A minibinder against ribosomal protein L25

The target is the 50S ribosomal protein L25 of Buchnera aphidicola: MITLNAIQRYNCGTGYSRRLRKIYHQLPGIIYGVNLIKKPLLISLIHDKVFYLQEKNEFYSEDLLLIVNKNKFFVRVKEIQRHAFKLNILHIDFISIKI

The starting design is an 82-residue minibinder: SSEEEEEELKKELVALLVEIFIDAEEYVKGNPSINPKVVYQEYRKNFKKIASRIVRELRNLGYNKLADEIQEAGEEVLKEYQ

Computed backbone of the complex, before any changes:
Amino acid sequence: MITLNAIQRYNCGTGYSRRLRKIYHQLPGIIYGVNLIKKPLLISLIHDKVFYLQEKNEFYSEDLLLIVNKNKFFVRVKEIQRHAFKLNILHIDFISIKI
Amino acid sequence: SSEEEEEELKKELVALLVEIFIDAEEYVKGNPSINPKVVYQEYRKNFKKIASRIVRELRNLGYNKLADEIQEAGEEVLKEYQ
Repeated sequence: MITLNAIQRYNCGTGYSRRLRKIYHQLPGIIYGVNLIKKPLLISLIHDKVFYLQEKNEFYSEDLLLIVNKNKFFVRVKEIQRHAFKLNILHIDFISIKI
Repeated sequence: SSEEEEEELKKELVALLVEIFIDAEEYVKGNPSINPKVVYQEYRKNFKKIASRIVRELRNLGYNKLADEIQEAGEEVLKEYQ
């Protein structure tokens, strides 16, 4: 099972998201909840790990394990938002899986 | 606390939408050999795709008021970058 580490974000807004991407090489994301978490969870991941994984078929076709500040979430990739002219990922969405 | 959580999510989603055009502006400045109209045209298409999917997902999750607010904010951002 593909496993990704993430950090929960508490700051948001244009300035923070840009610094996240530019200075810390992080990828902002959201986990949308189904029954386990009714509210979306704001996270950040290491951009280059997701950038490598996006080429793999199993990244989209299989359940993933996200470890967010030591908490485990079973998720599927919902959407990847990309820049129009850059290969870099702008934002990633996951959906939590009900067990 | 539900209103606070929706406001936090709204800020994140509006920031995501605004960042699309800030990135377009940076791309234009960094690539002077490319026609700016072509760059903004592609970023507007990307923006509309992202905005419509966000709105759709919010409605699917039951956040109808927030979906309306994001849709309105997206339309305002598009006017700024015509």

The binder lays two helices across the target. Along helix 1, its acidic residues pair with the target's R9, R18, R21, K22 and K39, while L16 rests on the target's L90 and H91. Helix 2 runs from the target's F85 past Q81, E79 and K78 to Y32. All structures and binding effects here are computed, not measured, and may be mistaken. Each design is compared with its parent, the best design so far.

The first design carries E8D+E12V in helix 1. E8 grazes the target's C12 and L42, while E12 forms a salt bridge with R9, hydrogen-bonds to H91 and lies against L42. The variant's predicted interaction loses strength against the parent. No reliable pose emerges. Valine cannot make polar bonds with its side chain, which may matter, but either swap could be responsible.

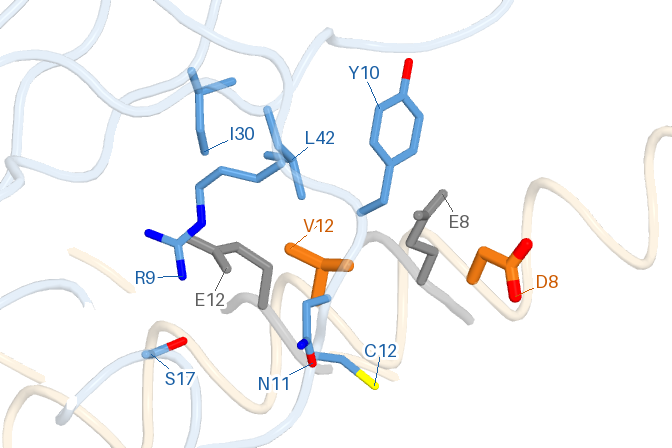
E8D+E12V near the target's R9, C12 and L42, with old side chains gray, new ones orange and target residues blue. These views use one predicted model apiece and draw its polar contacts as dashes; the text counts only contacts that most of the models share.

E26D shortens a helix 1 acid that pairs with the target's R18 and K22. The swap seems to leave predicted affinity about intact. D26 merely rests against K22, and the pose shifts, bringing the binder's L16 onto the target's P28 and I30. New packing may offset the lost salt bridges. The parent stays.

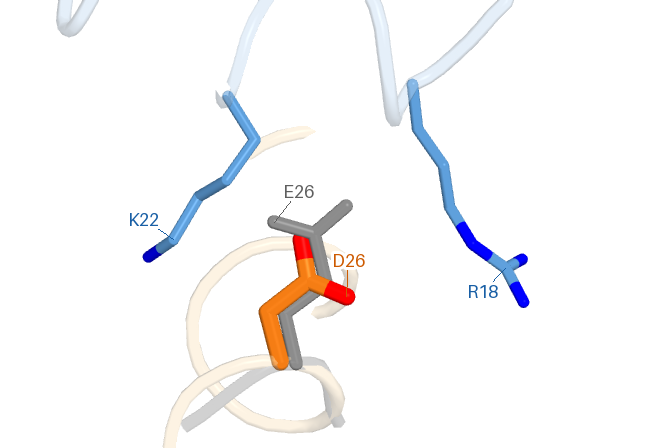
E26D beside the target's R18 and K22, with the old binder laid onto the new pose.

E12Q+I54M neutralizes the acid facing the target's R9 and changes a helix 2 residue with no steady contact. Following these swaps, the target is predicted to be bound better, and this design becomes the parent. In a shifted pose, Q12 hydrogen-bonds to the backbone of the target's Y10 and touches C12, M54 brushes I30 and Y32, and the binder's E19 takes over R9. Position 12 apparently needs no charge, though neither swap can be credited alone.

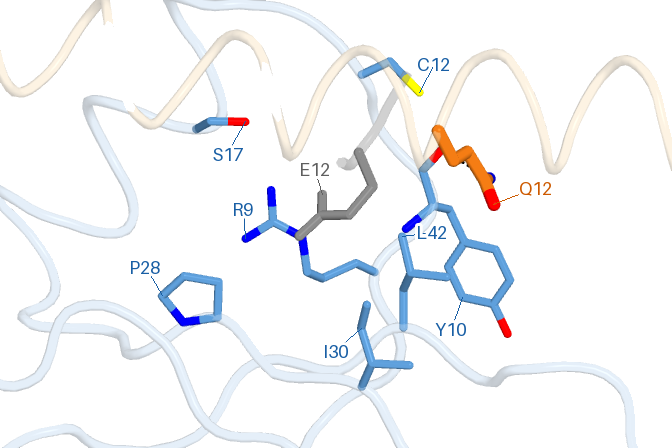
E12Q among the target's R9, Y10, C12 and L42.

In E5V+L61I, E5 of helix 1 now lacks a steady partner, while L61 of helix 2 lies against the target's K38 and P40. Once the pair is introduced, the modelled interaction weakens sharply. Without a dependable pose the cause is uncertain, although both new residues branch at the beta carbon, which helices tend to disfavor.

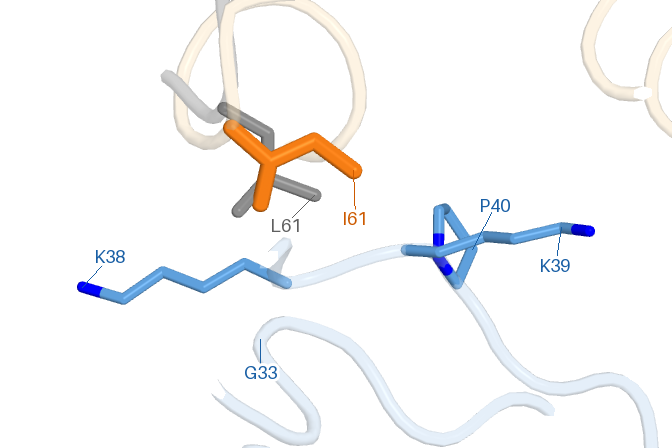
L61I near the target's G33, K38, K39 and P40, with the variant laid onto the earlier pose.

I22E+E42A replaces a helix 1 isoleucine touching the target's T14 and a helix 2 glutamate lying on A84 and F85. The pair appears highly favorable to predicted binding and is carried forward. E22 forms a salt bridge with the target's R18, and A42 still touches F85. Plausibly both help, placing an acid beside a basic patch and removing one from a nonpolar patch.

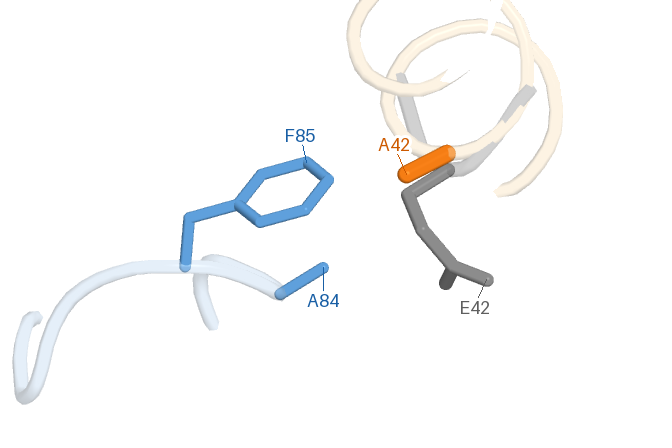
E42A beside the target's A84 and F85.

L58G removes a helix 2 side chain that rests on the target's P40. The variant's computed interaction loses much of the parent's strength. The binder finds no reliable pose, probably because glycine both gives up nonpolar packing and loosens the helix.

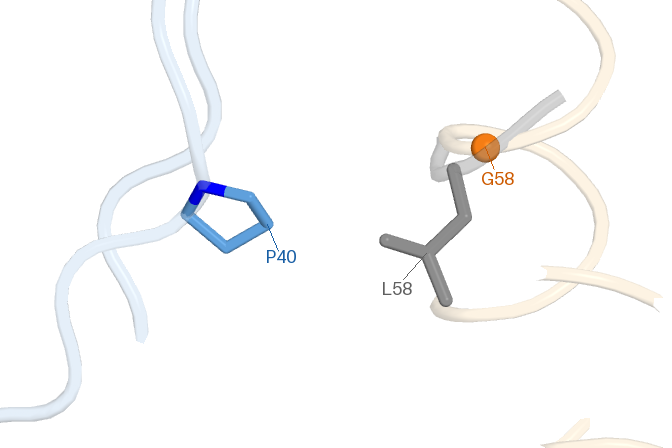
L58G beside the target's P40, with the variant laid onto the earlier pose.

E5G+L13Q alters helix 1, where E5 grazes the target's K39 and L13 sits against L42. The pair seems to diminish predicted affinity greatly. The pose is again uncertain. A polar amide may suit the nonpolar site poorly, and glycine may fray the helix.

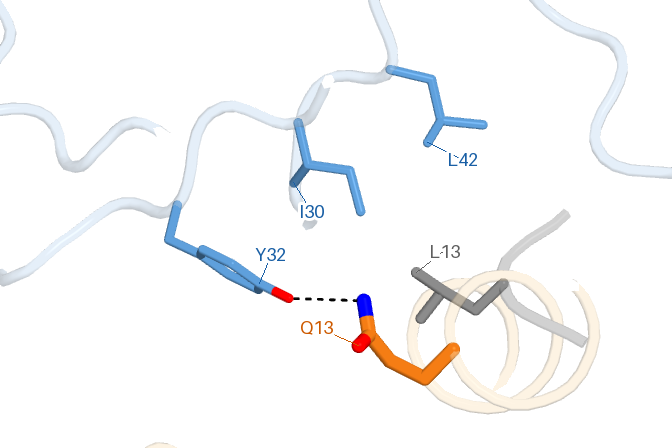
L13Q near the target's I30, Y32 and L42.

L13I changes that same leucine on the target's L42 to its isomer. Following this swap, the target is expected to be bound far worse than by the parent. I13 still meets L42, so the contacts do not explain the loss. Leucine's particular shape, or its ease in a helix, may matter here.

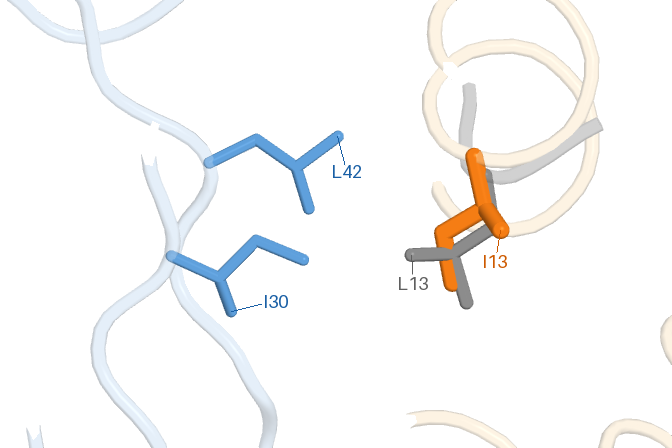
L13I beside the target's I30 and L42.

R53I replaces a helix 2 arginine that lies across the target's Y32, K78 and D93 and forms salt bridges with E79 and D93, its charge close to that of K78. Once it is introduced, the predicted interaction strengthens, giving a new parent. I53 nestles against Y32, K78 and E79, and the binder's K49 and E57 gain packing on E79 and K78. Nonpolar contact without repulsion from K78 seems worth more than the salt bridges.

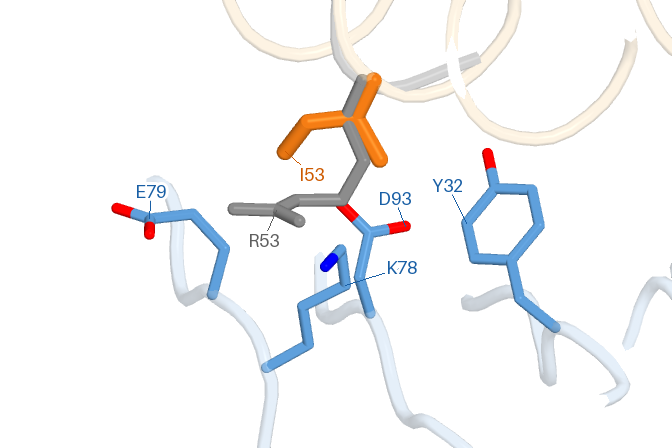
R53I among the target's Y32, K78, E79 and D93.

Y27H+I53A shrinks both that isoleucine and a helix 1 tyrosine resting on the target's F85 and K86. The pair appears very unfavorable to predicted binding. No trustworthy pose remains. Each swap removes nonpolar surface, so either or both may be the cause.

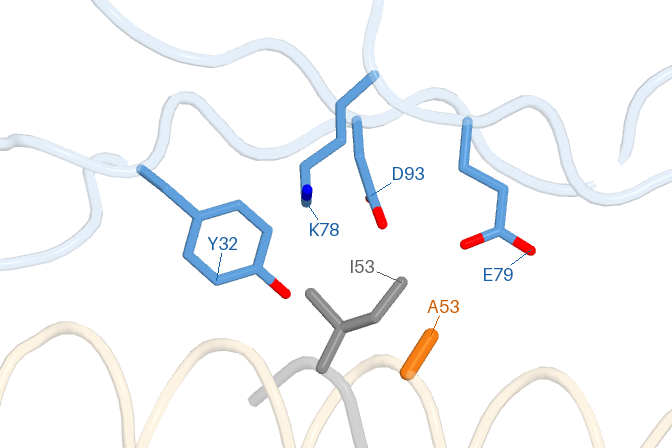
I53A among the target's Y32, K78, E79 and D93.

E19F+Y63W changes the helix 1 acid paired with the target's R9 and R21, along with a loop tyrosine that touches K39 and hydrogen-bonds to the K38 backbone. The variant's modelled interaction loses strength against the parent. W63 keeps the tyrosine's contacts, while F19 only leans on R21, giving up the salt bridges.

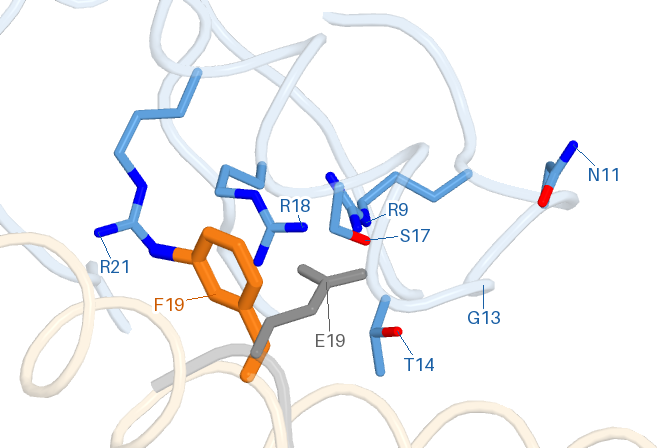
E19F near the target's R9, R18 and R21.

Y63W alone changes just the tyrosine beside the target's K38 and K39. It seems to diminish predicted affinity greatly. W63 still touches K39 but here loses the backbone hydrogen bond, so the larger ring may fit poorly. Since the double swap costs less, its loss cannot simply be assigned to E19F.

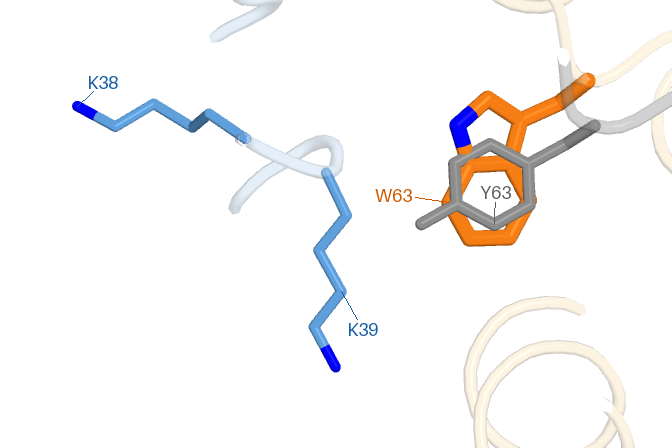
Y63W beside the target's K38 and K39.

I53T puts a smaller, polar residue in place of the isoleucine on the target's Y32, K78 and E79. Following this swap, the target is predicted to be bound worse than by the parent. T53 keeps Y32 and K78 but loses E79, suggesting that the site rewards nonpolar bulk.

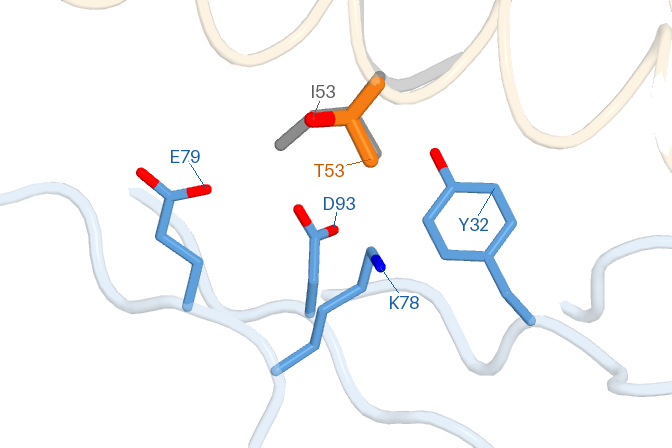
I53T among the target's Y32, K78, E79 and D93.

In I20H+E26D+V38L, I20 of helix 1 grazes the target's L90, E26 pairs with R18 and K22, and V38 of helix 2 rests on F85. Once these swaps are introduced, the computed interaction strengthens, and all are kept. D26 now holds both salt bridges, while H20 and L38 only brush L90 and F85. The binder's I34, Y43 and N46 gain packing on F85, L90 and Q81 respectively, so the benefit may be indirect. No single swap can claim it.

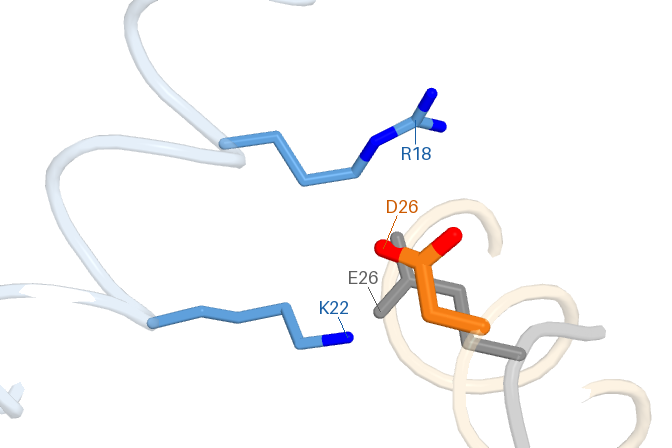
E26D beside the target's R18 and K22.

I53R+M54I restores two starting residues, replacing the isoleucine on the target's Y32, K78 and E79 and the methionine brushing I30 and Y32. The pair appears strongly unfavorable to predicted binding. I54 meets I30 and R53 regains its salt bridges, but its charge again sits near K78, and the binder's K49 and E57 lose their packing. This fits the earlier result at position 53, though M54I may contribute.

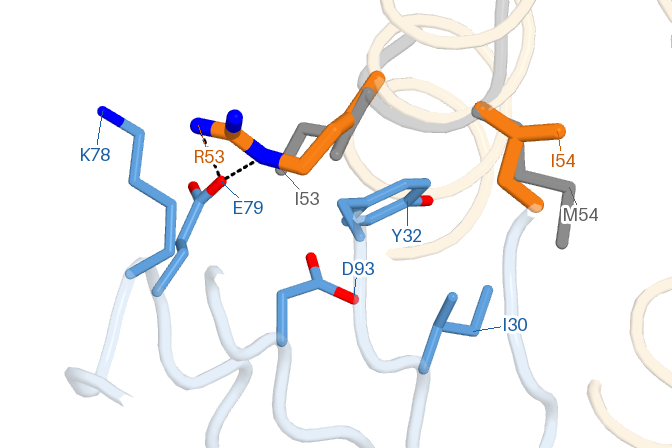
I53R+M54I near the target's I30, Y32, K78, E79 and D93.

S52A+I53R+L61I changes the same isoleucine, a neighboring serine with no steady contact, and the leucine now lying on the target's G33, K39 and P40. The variant's predicted interaction loses strength against the parent. A52 has no steady partner, I61 touches only K38, and R53 again crowds K78 with like charge. Both repulsion and lost packing may count.

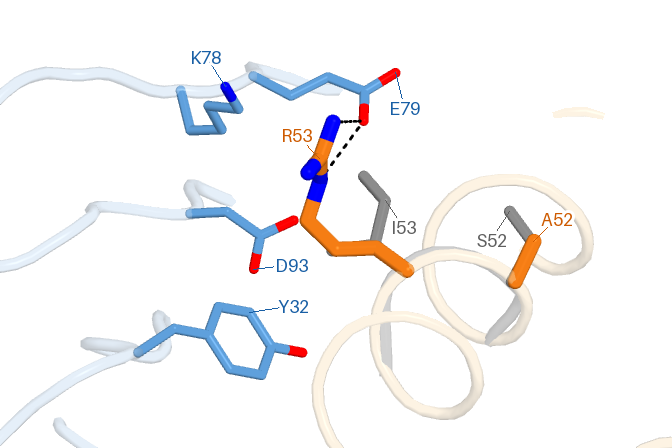
S52A+I53R near the target's Y32, K78, E79 and D93.

The best design overall carries E12Q+I20H+I22E+E26D+V38L+E42A+R53I+I54M and is predicted to bind far better than the start, with a confidently modelled interface: SSEEEEEELKKQLVALLVEHFEDAEDYVKGNPSINPKLVYQAYRKNFKKIASIMVRELRNLGYNKLADEIQEAGEEVLKEYQ

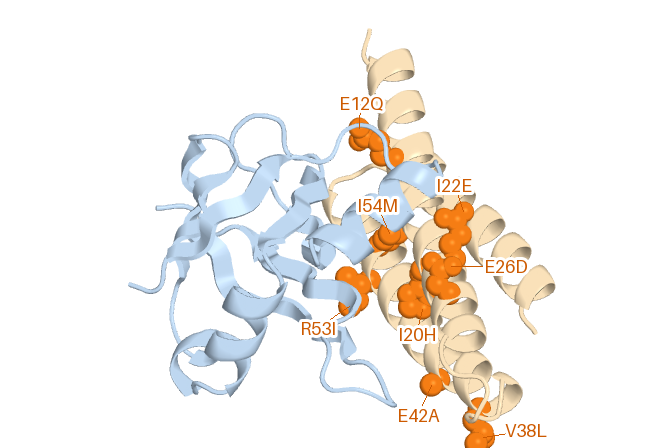
The final complex, with the target pale blue, the binder pale orange and side chains that differ from the start as orange spheres.

The predictions favor a binder with acids at 19, 23 and 26 facing the target's R9, R18, R21 and K22, and leucines at 13, 16, 58 and 61 covering the surface around its I30, P40 and L42. Binder Y27, I34 and V39 surround the target's F85, while Y43, N46 and I50 cover the region of Q81, H83 and L90. Position 53 does best with isoleucine against the target's Y32, K78 and E79, and position 63 with tyrosine. Q12, E22 and A42 are favored too, though each arrives with another swap. The predictions disfavor arginine or a small side chain at 53, tryptophan at 63, glycine at 58, and even the modest change from leucine to isoleucine at 13.